Target, a phosphatidylserine/phosphatidylglycerophosphate/cardiolipin synthase: MTTFAIDGVRINPATDRVTHVRWAPVDLRTHEWLSPTAIVEVAEVVRAIHAGDVGWSLFTLGGARFLGPKIKIVTHTNGPDGIDTEDPDGSVEKSMDDLPQV

Starting nanobody (VHH): QVQLVESGGGSVQAGGSLRLSCAASGYPISRLRMAWFRQAPGKGDERVAVILTKQGLTNYADSVKGRFTISQDNAKNTVYLQMNSLKPEDTALYYCASARRLLDGGSYDNWGQGTQVTVSS

A model of the two together, with the target as the first chain:
């Protein structure tokens, strides 16, 4: 199991879907990157989660980094699976579209 | 709860221009995804323009691209649709919608009641 973080997204405004992310493995205790970040297609994230990896959104506020919601897989009726952030009761304010565009 | 009120509709000759306004209350538009939709008689709803206000990204339906421009004024909590080079097929009820989240499939949480636009030949 690898823990990764996503700190940036590319959104297609025609579909409102995330197409790419900036990600890397992250240390959950320190919130530091364990390797350089890369921009990858969302399919690589979906594959990582299916393989048992756990993802988190990562935000920068006032120069400090904070983990946001966990990453979940979204099943699309038309097209390949995507991702979003968990919001199990509708109360979480931070989501994928609060991350910087890449 | 976000409340959306449209204004600026009316009748205009083909080739003319109108500017629609969508005034929001209850939540800052700077944190919303905002869109304009239209409903013509005998047709389904069409999303004509969207602005992802956090990202500053926009998208337009092919039928209006180059003629319509979506914009925002955060100080007035208002989104605009500038409609130029209007055609009779642009005749429709125009209404705005908002969403707090980027959700798969483009779901919208709140809807305005609409403003009529009529374009004469």
């Amino acid at each position: 199991m690898t823990t990764f973080a996503i700190d940036g997204v590319r959104i297609n405004p025609a579909t409102d879907r995330v197409t790419h992310v900036r990600w890397a493995p992250v240390d959950l205790r320190t919130h530091e990157w364990l390797s350089p970040t890369a921009i990858v297609e969302v399919a690589e994230v979906v594959r990582a989660i299916h393989a048992g990896d756990v993802g988190w959104s990562l935000f920068t506020l006032g120069g400090a980094r904070f983990l946001g919601p966990k990453i979940k897989i979204v099943t699309h009726t038309n097209g390949p699976d995507g991702i979003d952030t968990e919001d199990p009761d509708g109360s979480v304010e931070k989501s994928m579209d609060d991350l910087p565009q890449v | 709860q976000v409340q959306l009120v449209e204004s600026g509709g009316g009748s205009v000759q083909a080739g003319g221009s109108l500017r629609l306004s969508c005034a929001a209350s209850g939540y800052p538009i700077s944190r919303l995804r905002m869109a304009w939709f239209r409903q013509a008689p005998g047709k389904g709803d069409e999303r004509v323009a969207v602005i992802l206000t956090k990202q500053g990204l926009t998208n337009y339906a092919d039928s209006v691209k180059g003629r319509f421009t979506i914009s925002q004024d955060n100080a007035k909590n208002t989104v605009y649709l500038q409609m130029n080079s209007l055609k009779p097929e642009d005749t429709a009820l125009y209404y705005c919608a908002s969403a707090r989240r980027l959700l798969d499939g483009g779901s919208y949480d709140n809807w305005g009641q609409g403003t009529q636009v009529t374009v004469s030949s």

The site combined a nonpolar patch around target Ile11 and Pro13 with several acidic residues, including target Asp16, Asp87, Asp97 and Asp98. The starting nanobody met the patch with leucines and the acids with arginines and a lysine. Numbering is sequential along each chain, not by an antibody scheme, and residues belong to the binder unless assigned to the target. All complexes were modeled, and every binding outcome is a prediction from those models rather than a measurement.

## Mutant 1

L57I, R101Y and L103F together gave a predicted loss. Leu57 had rested on target Pro13, Arg101 had formed a salt bridge with target Asp87, and Leu103 had grazed target Asp84. Tyrosine cannot supply that charge pair, but the mutant could not be placed reliably, leaving the cause uncertain.

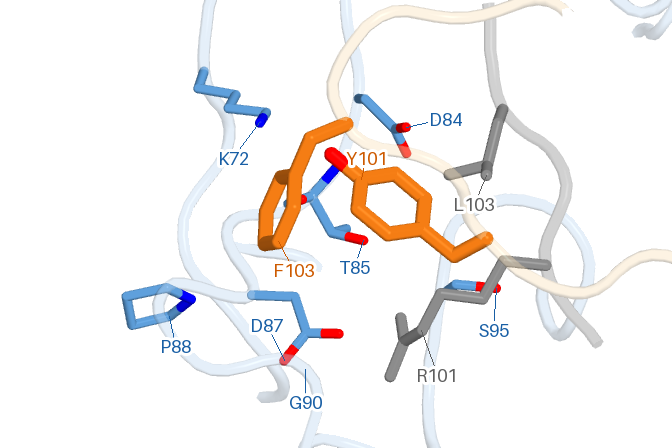
R101Y and L103F overlaid on the parent pose near target Asp84 and Asp87, with old side chains gray, new ones orange and target residues blue. Only one of the repeated predictions is pictured each time, with dashes for its possible hydrogen bonds; the description keeps to bonds found in a majority of the models.

## Mutant 2

V50L, L52W and R101V were predicted to be deleterious. The first two enlarged side chains beside target Pro13, while the third removed the charge facing target Asp87. No dependable binding mode emerged, so crowding and the missing salt bridge remained only possible explanations.

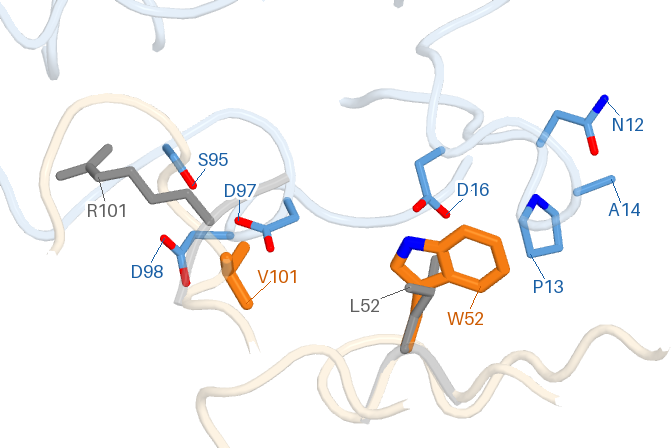
R101V and L52W overlaid on the parent pose, with target Pro13, Asp16 and Ser95.

## Mutant 3

Pairing L52S with L57F was predicted to destabilize the complex. Both CDR2 leucines had lain against target Pro13. A small polar serine and a bulkier ring may have covered the proline less well, although their placement was unresolved.

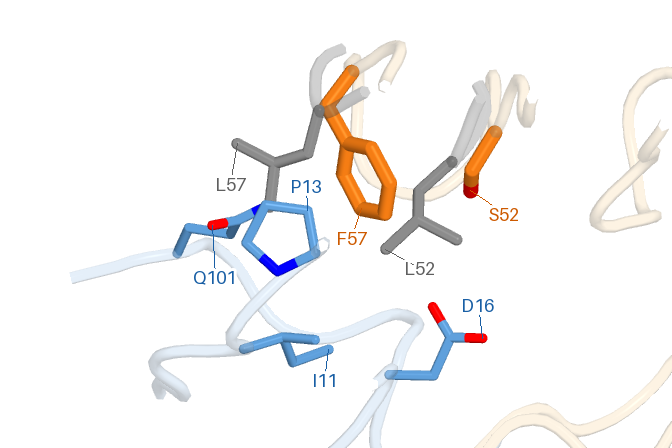
L57F and L52S with target Ile11, Pro13, Asp16 and Gln101.

## Mutant 4

L52W with L102F was predicted to be neutral, and the parent sequence was retained. Phe102 kept the leucine's contacts with target Ile11, Asp16 and Asp97 and added others, including target Val18 and Met96. Trp52, however, lay against target Asp16 instead of Pro13, and binder Arg33 lost its salt bridge to that aspartate. These changes may have offset one another.

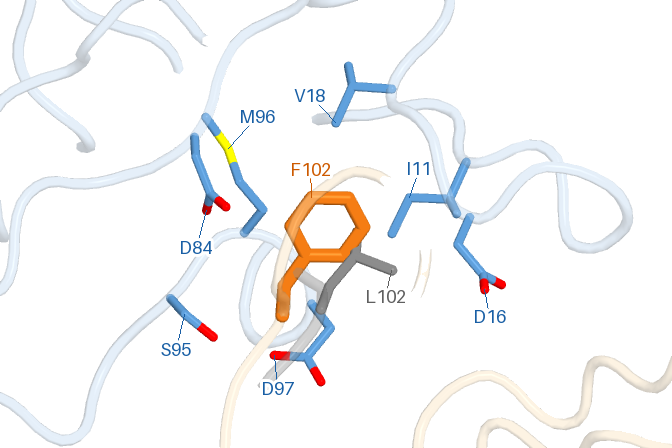
L102F among target Ile11, Asp16, Val18, Met96 and Asp97.

## Mutant 5

A predicted loss followed L57V, N59D and D104I. Leu57 and Asn59 had both contacted target Pro13, and Asp104 had touched target Val74. Shortening the leucine or adding a charge beside the proline may have been unfavorable, but the model was too uncertain to tell.

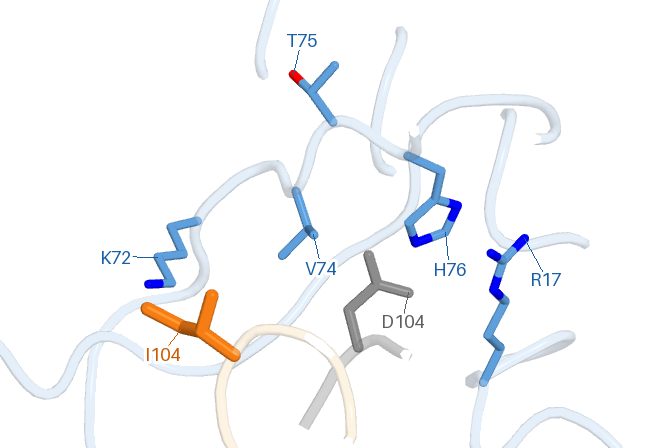
D104I overlaid on the parent pose near target Arg17, Val74 and His76.

## Mutant 6

L52F with L102F gave a predicted gain, and this mutant became the parent sequence. Phe52 preserved the contact with target Pro13 while reaching target Ile11 and Asp16. Phe102 again extended to target Val18 and Met96, and its backbone hydrogen-bonded to target Ser95. Elsewhere, Tyr27 and Arg100 engaged target Glu93, while Arg33 released target Asp16. Only position 52 distinguished this design from mutant 4, so phenylalanine was preferred to tryptophan there, perhaps because the smaller ring stayed on the nonpolar patch.

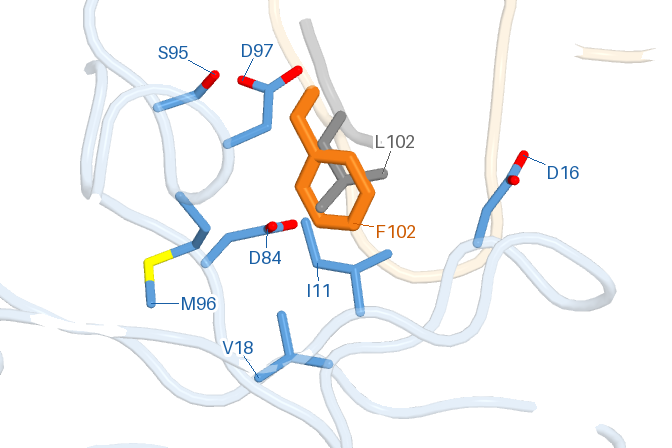
L102F with target Ile11, Val18, Ser95 and Met96.

## Mutant 7

F52L, R100P and D104E were predicted to be strongly deleterious. They removed the ring on target Ile11 and Pro13 and the charge paired with target Glu93. They also lengthened Asp104, which in the parent bonded to target Arg17, Val18 and His76. Without a credible complex, these effects could not be separated.

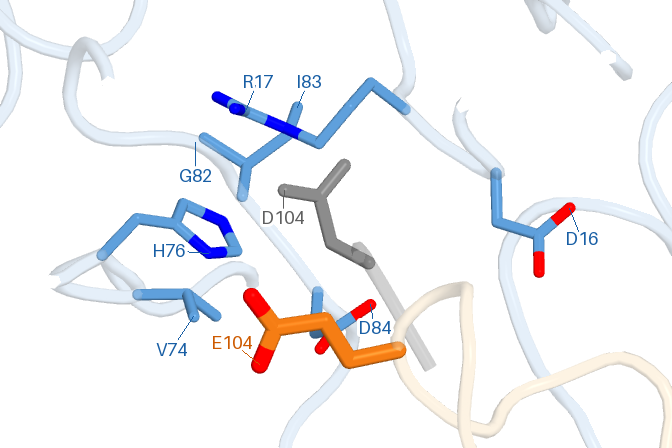
D104E overlaid on the parent pose near target Arg17, His76 and Asp84.

## Mutant 8

Combining R31N, K54G and Q55N produced a large predicted loss. Arg31 had lacked a steady partner, but Lys54 had bridged target Asp97 and Asp98, and Gln55 had hydrogen-bonded to the target backbone at Asp97 and Leu99. The mutant's orientation was undetermined, though less positive charge plausibly suited this acidic stretch poorly.

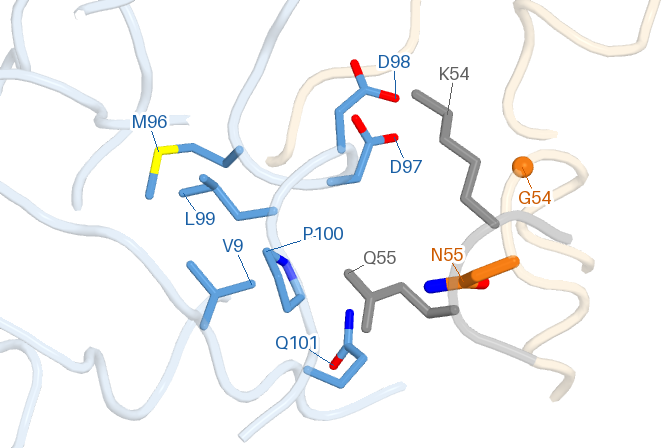
Q55N and K54G with target Asp97, Asp98, Leu99 and Gln101.

## Mutant 9

F102G and G105D were predicted to destabilize the complex severely. Glycine eliminated the ring lodged among target Ile11, Val18 and Met96. Aspartate introduced an acid where Gly105 had shared a backbone hydrogen bond with target Asp16. A cavity and charge repulsion were both plausible, but no reliable structure was obtained.

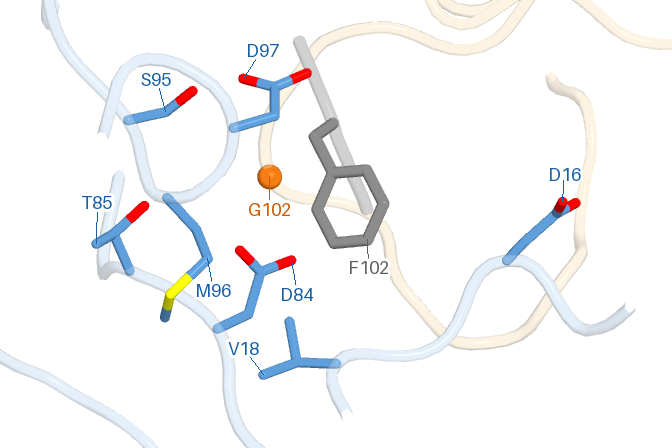
F102G with target Asp16, Val18, Met96 and Asp97.

## Mutant 10

F52V, L57S and Y108T brought a large predicted loss. Phe52 and Leu57 had jointly covered target Ile11 and Pro13, whereas Tyr108 had only brushed target Asp16. Reduced hydrophobic coverage seemed the likelier cause, although the new contacts could not be established.

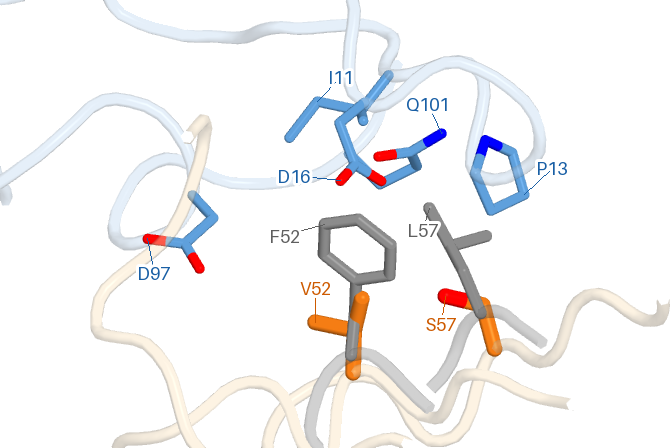
F52V and L57S overlaid on the parent pose near target Ile11, Pro13 and Gln101.

## Mutant 11

L103R and D104S were predicted to be strongly beneficial, and both entered the parent sequence. Arg103, like the leucine, only skirted target Asp16 and Asp84. Ser104 kept hydrogen bonds to target His76 and Asp84 but gave up target Arg17 and Val18. Meanwhile, Arg33 gained bonds to target Ser95 and Asp97, and Phe52 left target Ile11. The local contacts did not explain so large a gain; a more positive CDR3 may have complemented the acidic site.

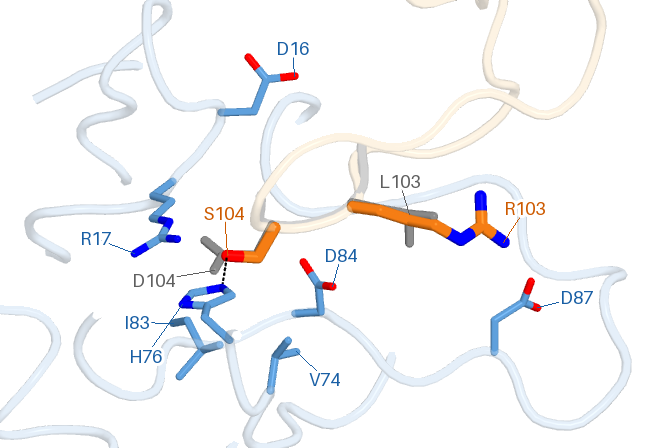
D104S and L103R with target Asp16, Arg17, His76 and Asp84.

## Mutant 12

With F52L, R103S and S104E, the prediction was a large loss. Leu52 retained target Pro13 but not Asp16, and Ser103 stayed peripheral. Glu104 actually added contacts, including a salt bridge with target Arg17. The missing ring or the more negative loop may have outweighed those additions.

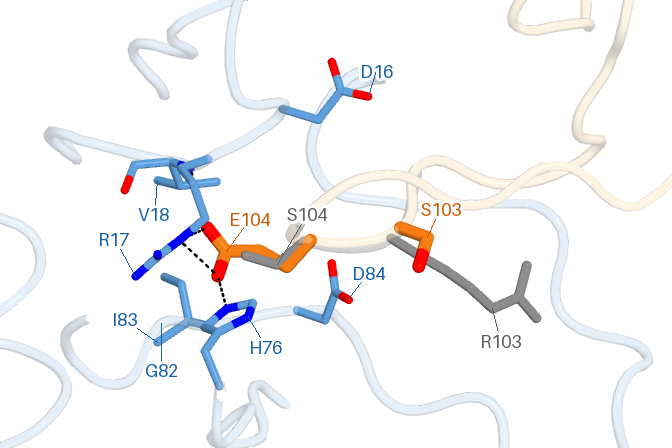
S104E and R103S with target Arg17, Val18, His76 and Asp84.

## Mutant 13

Q55N with S104F was predicted to be highly deleterious. Gln55 had reached the target backbone at Asp97 and Leu99, and Ser104 had hydrogen-bonded to target His76. A bulky ring without a hydroxyl may have fitted poorly beside that histidine, but the mutant had no well-defined binding mode.

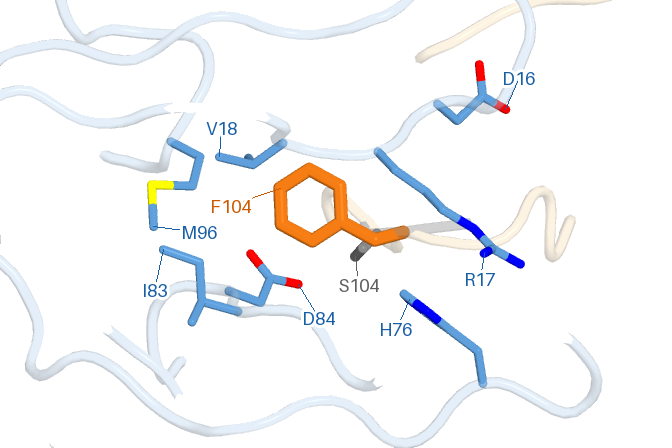
S104F with target Arg17, Val18, His76 and Asp84.

## Mutant 14

Q55N, T58I and S104D were predicted to stabilize the complex and were carried forward. Asp104 recovered the salt bridge with target Arg17 and the hydrogen bond to the backbone of target Val18. Asn55 kept only the contact with target Gln101, and position 58 stayed at the margin of target Pro13. Lys54 replaced Arg33 as the salt-bridge partner of target Asp97, and Phe52 regained target Ile11. The restored aspartate was a plausible contributor, which would point to Arg103 as the source of the gain in mutant 11, though neither was tested alone.

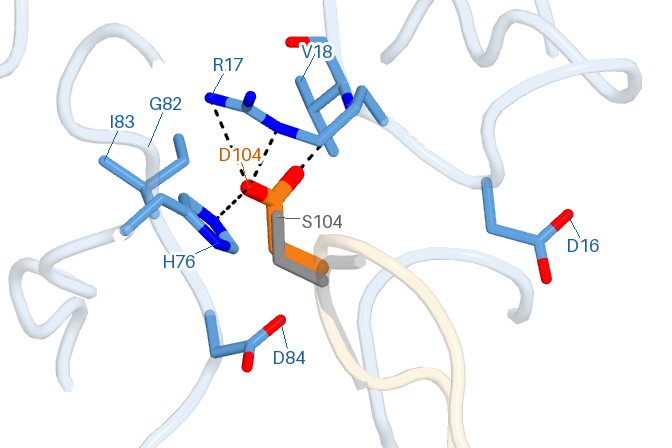
S104D beside target Arg17, Val18, His76 and Asp84.

## Mutant 15

A large predicted loss accompanied R33M and R101P. Arg33 had made little contact, but Arg101 had paired with target Asp87 and hydrogen-bonded to the target backbone at Thr85, Val92 and Lys94. Proline could supply none of these bonds and may have distorted CDR3, although no trustworthy model was available to show this.

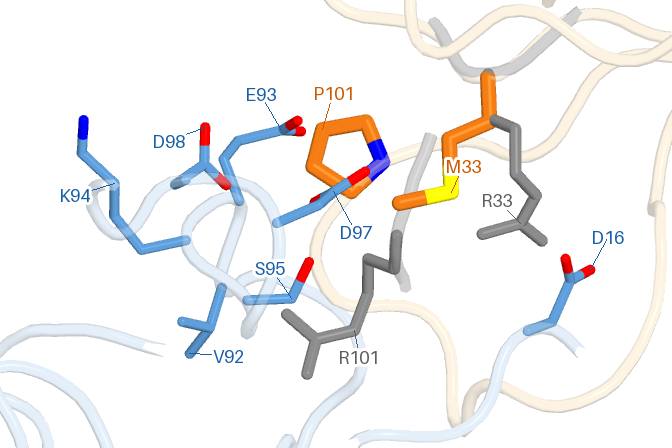
R101P and R33M overlaid on the parent pose, with target Asp16, Val92 and Lys94.

## Mutant 16

F52L, N55Q and D104P were predicted to destabilize the complex greatly. Phe52 had covered target Ile11 and Pro13, and Asn55 had touched target Gln101. Proline lacks both the carboxylate that engaged target Arg17 and a backbone NH, so it may also have disturbed the main-chain bond to target Asp84. The resulting arrangement remained uncertain.

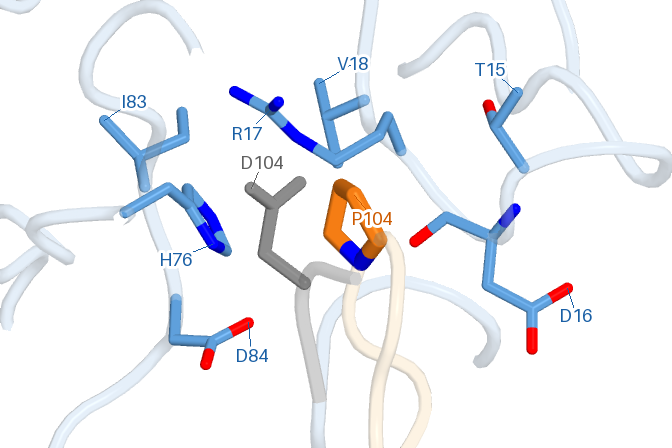
D104P overlaid on the parent pose near target Arg17, His76 and Asp84.

## Mutant 17

M34V and R101F yielded a predicted gain and joined the parent sequence. Phe101 exchanged the arginine's polar network for packing against target Pro88, Glu93 and Ser95. Arg103 took over the salt bridge to target Asp87, and Arg31 bonded to the backbone of target Glu93. That handover may explain why losing Arg101 was tolerated here but not in mutants 1 and 2, which lacked Arg103; the proline in mutant 15 suggested that the replacement also mattered. Position 34 made no steady contact before or after, though an indirect contribution remained possible.

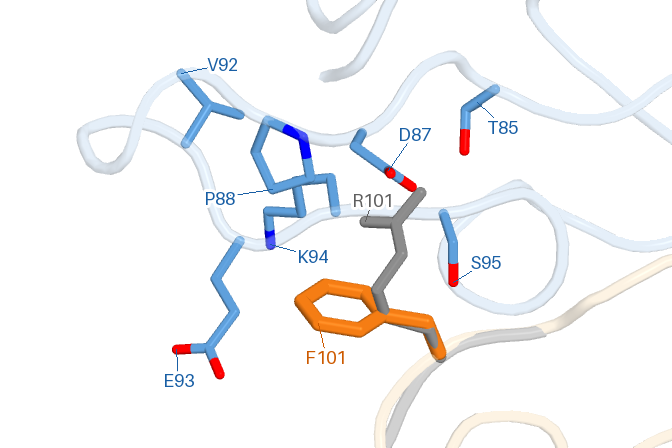
R101F with target Asp87, Pro88, Glu93 and Ser95.

## Mutant 18

F101R and D104G led to a large predicted loss. Arg101 left target Pro88 and Glu93 and rebuilt its earlier network, but Gly104 kept only the backbone bond to target Asp84. Since arginine had served in earlier parents, the lost bonds to target Arg17, Val18 and His76, or glycine's flexibility, probably added to the cost.

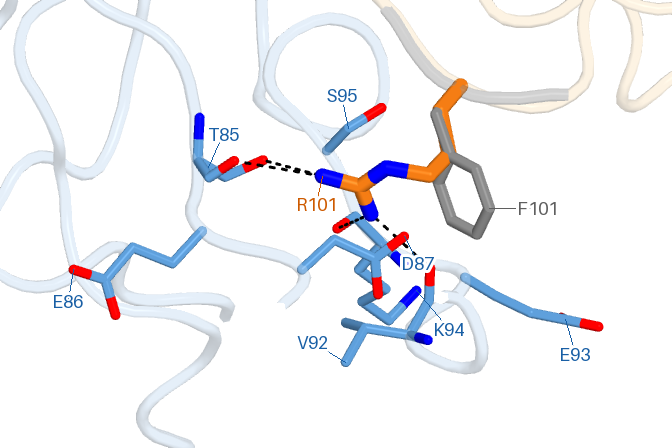
F101R with target Thr85, Asp87, Val92 and Lys94.

## Mutant 19

F101P with F102H was predicted to be strongly deleterious. Pro101 scarcely reached target Glu93 and Ser95, while the more polar His102 withdrew from target Ile11, Val18 and Met96. New salt bridges from Arg31 to target Glu93 and from Arg33 to target Asp97 apparently could not replace the aromatic packing.

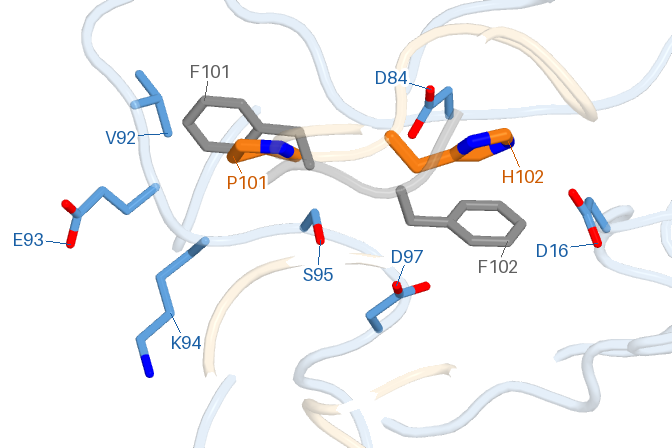
F102H and F101P with target Asp84, Glu93, Ser95 and Asp97.

## Final design and site preferences

Mutant 17 was the best design, with a large predicted gain over the start and a confidently modeled interface. It carried M34V, L52F, Q55N, T58I, R101F, L102F and L103R.

Final sequence: QVQLVESGGGSVQAGGSLRLSCAASGYPISRLRVAWFRQAPGKGDERVAVIFTKNGLINYADSVKGRFTISQDNAKNTVYLQMNSLKPEDTALYYCASARFFRDGGSYDNWGQGTQVTVSS

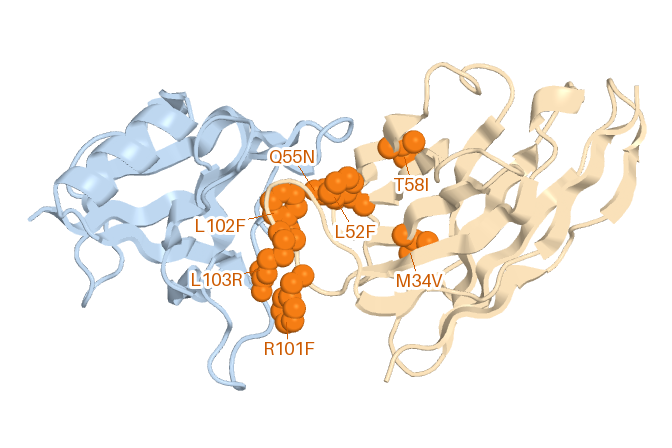
The final complex, with the target pale blue, the binder pale orange and side chains that differ from the start as orange spheres.

The predictions favored a hydrophobic center ringed by positive charge, although substitutions were always combined and individual roles were largely inferred. Phe52 and Leu57 covered target Ile11 and Pro13, Phe102 reached target Val18 and Met96, and Phe101 lay on target Pro88. Around them, Arg47 paired with target Asp16, Lys54 with target Asp97 and Asp98, Arg100 with target Glu93, and Arg103 with target Asp87. Position 104 was best served by a short polar side chain, aspartate or serine, facing target His76, with Gly105 bonding to the backbone of target Asp16. The predictions argued against combinations that shrank the central hydrophobic residues, stripped basic residues without replacing their salt bridges, placed glycine or larger side chains at 104, or introduced proline into CDR3.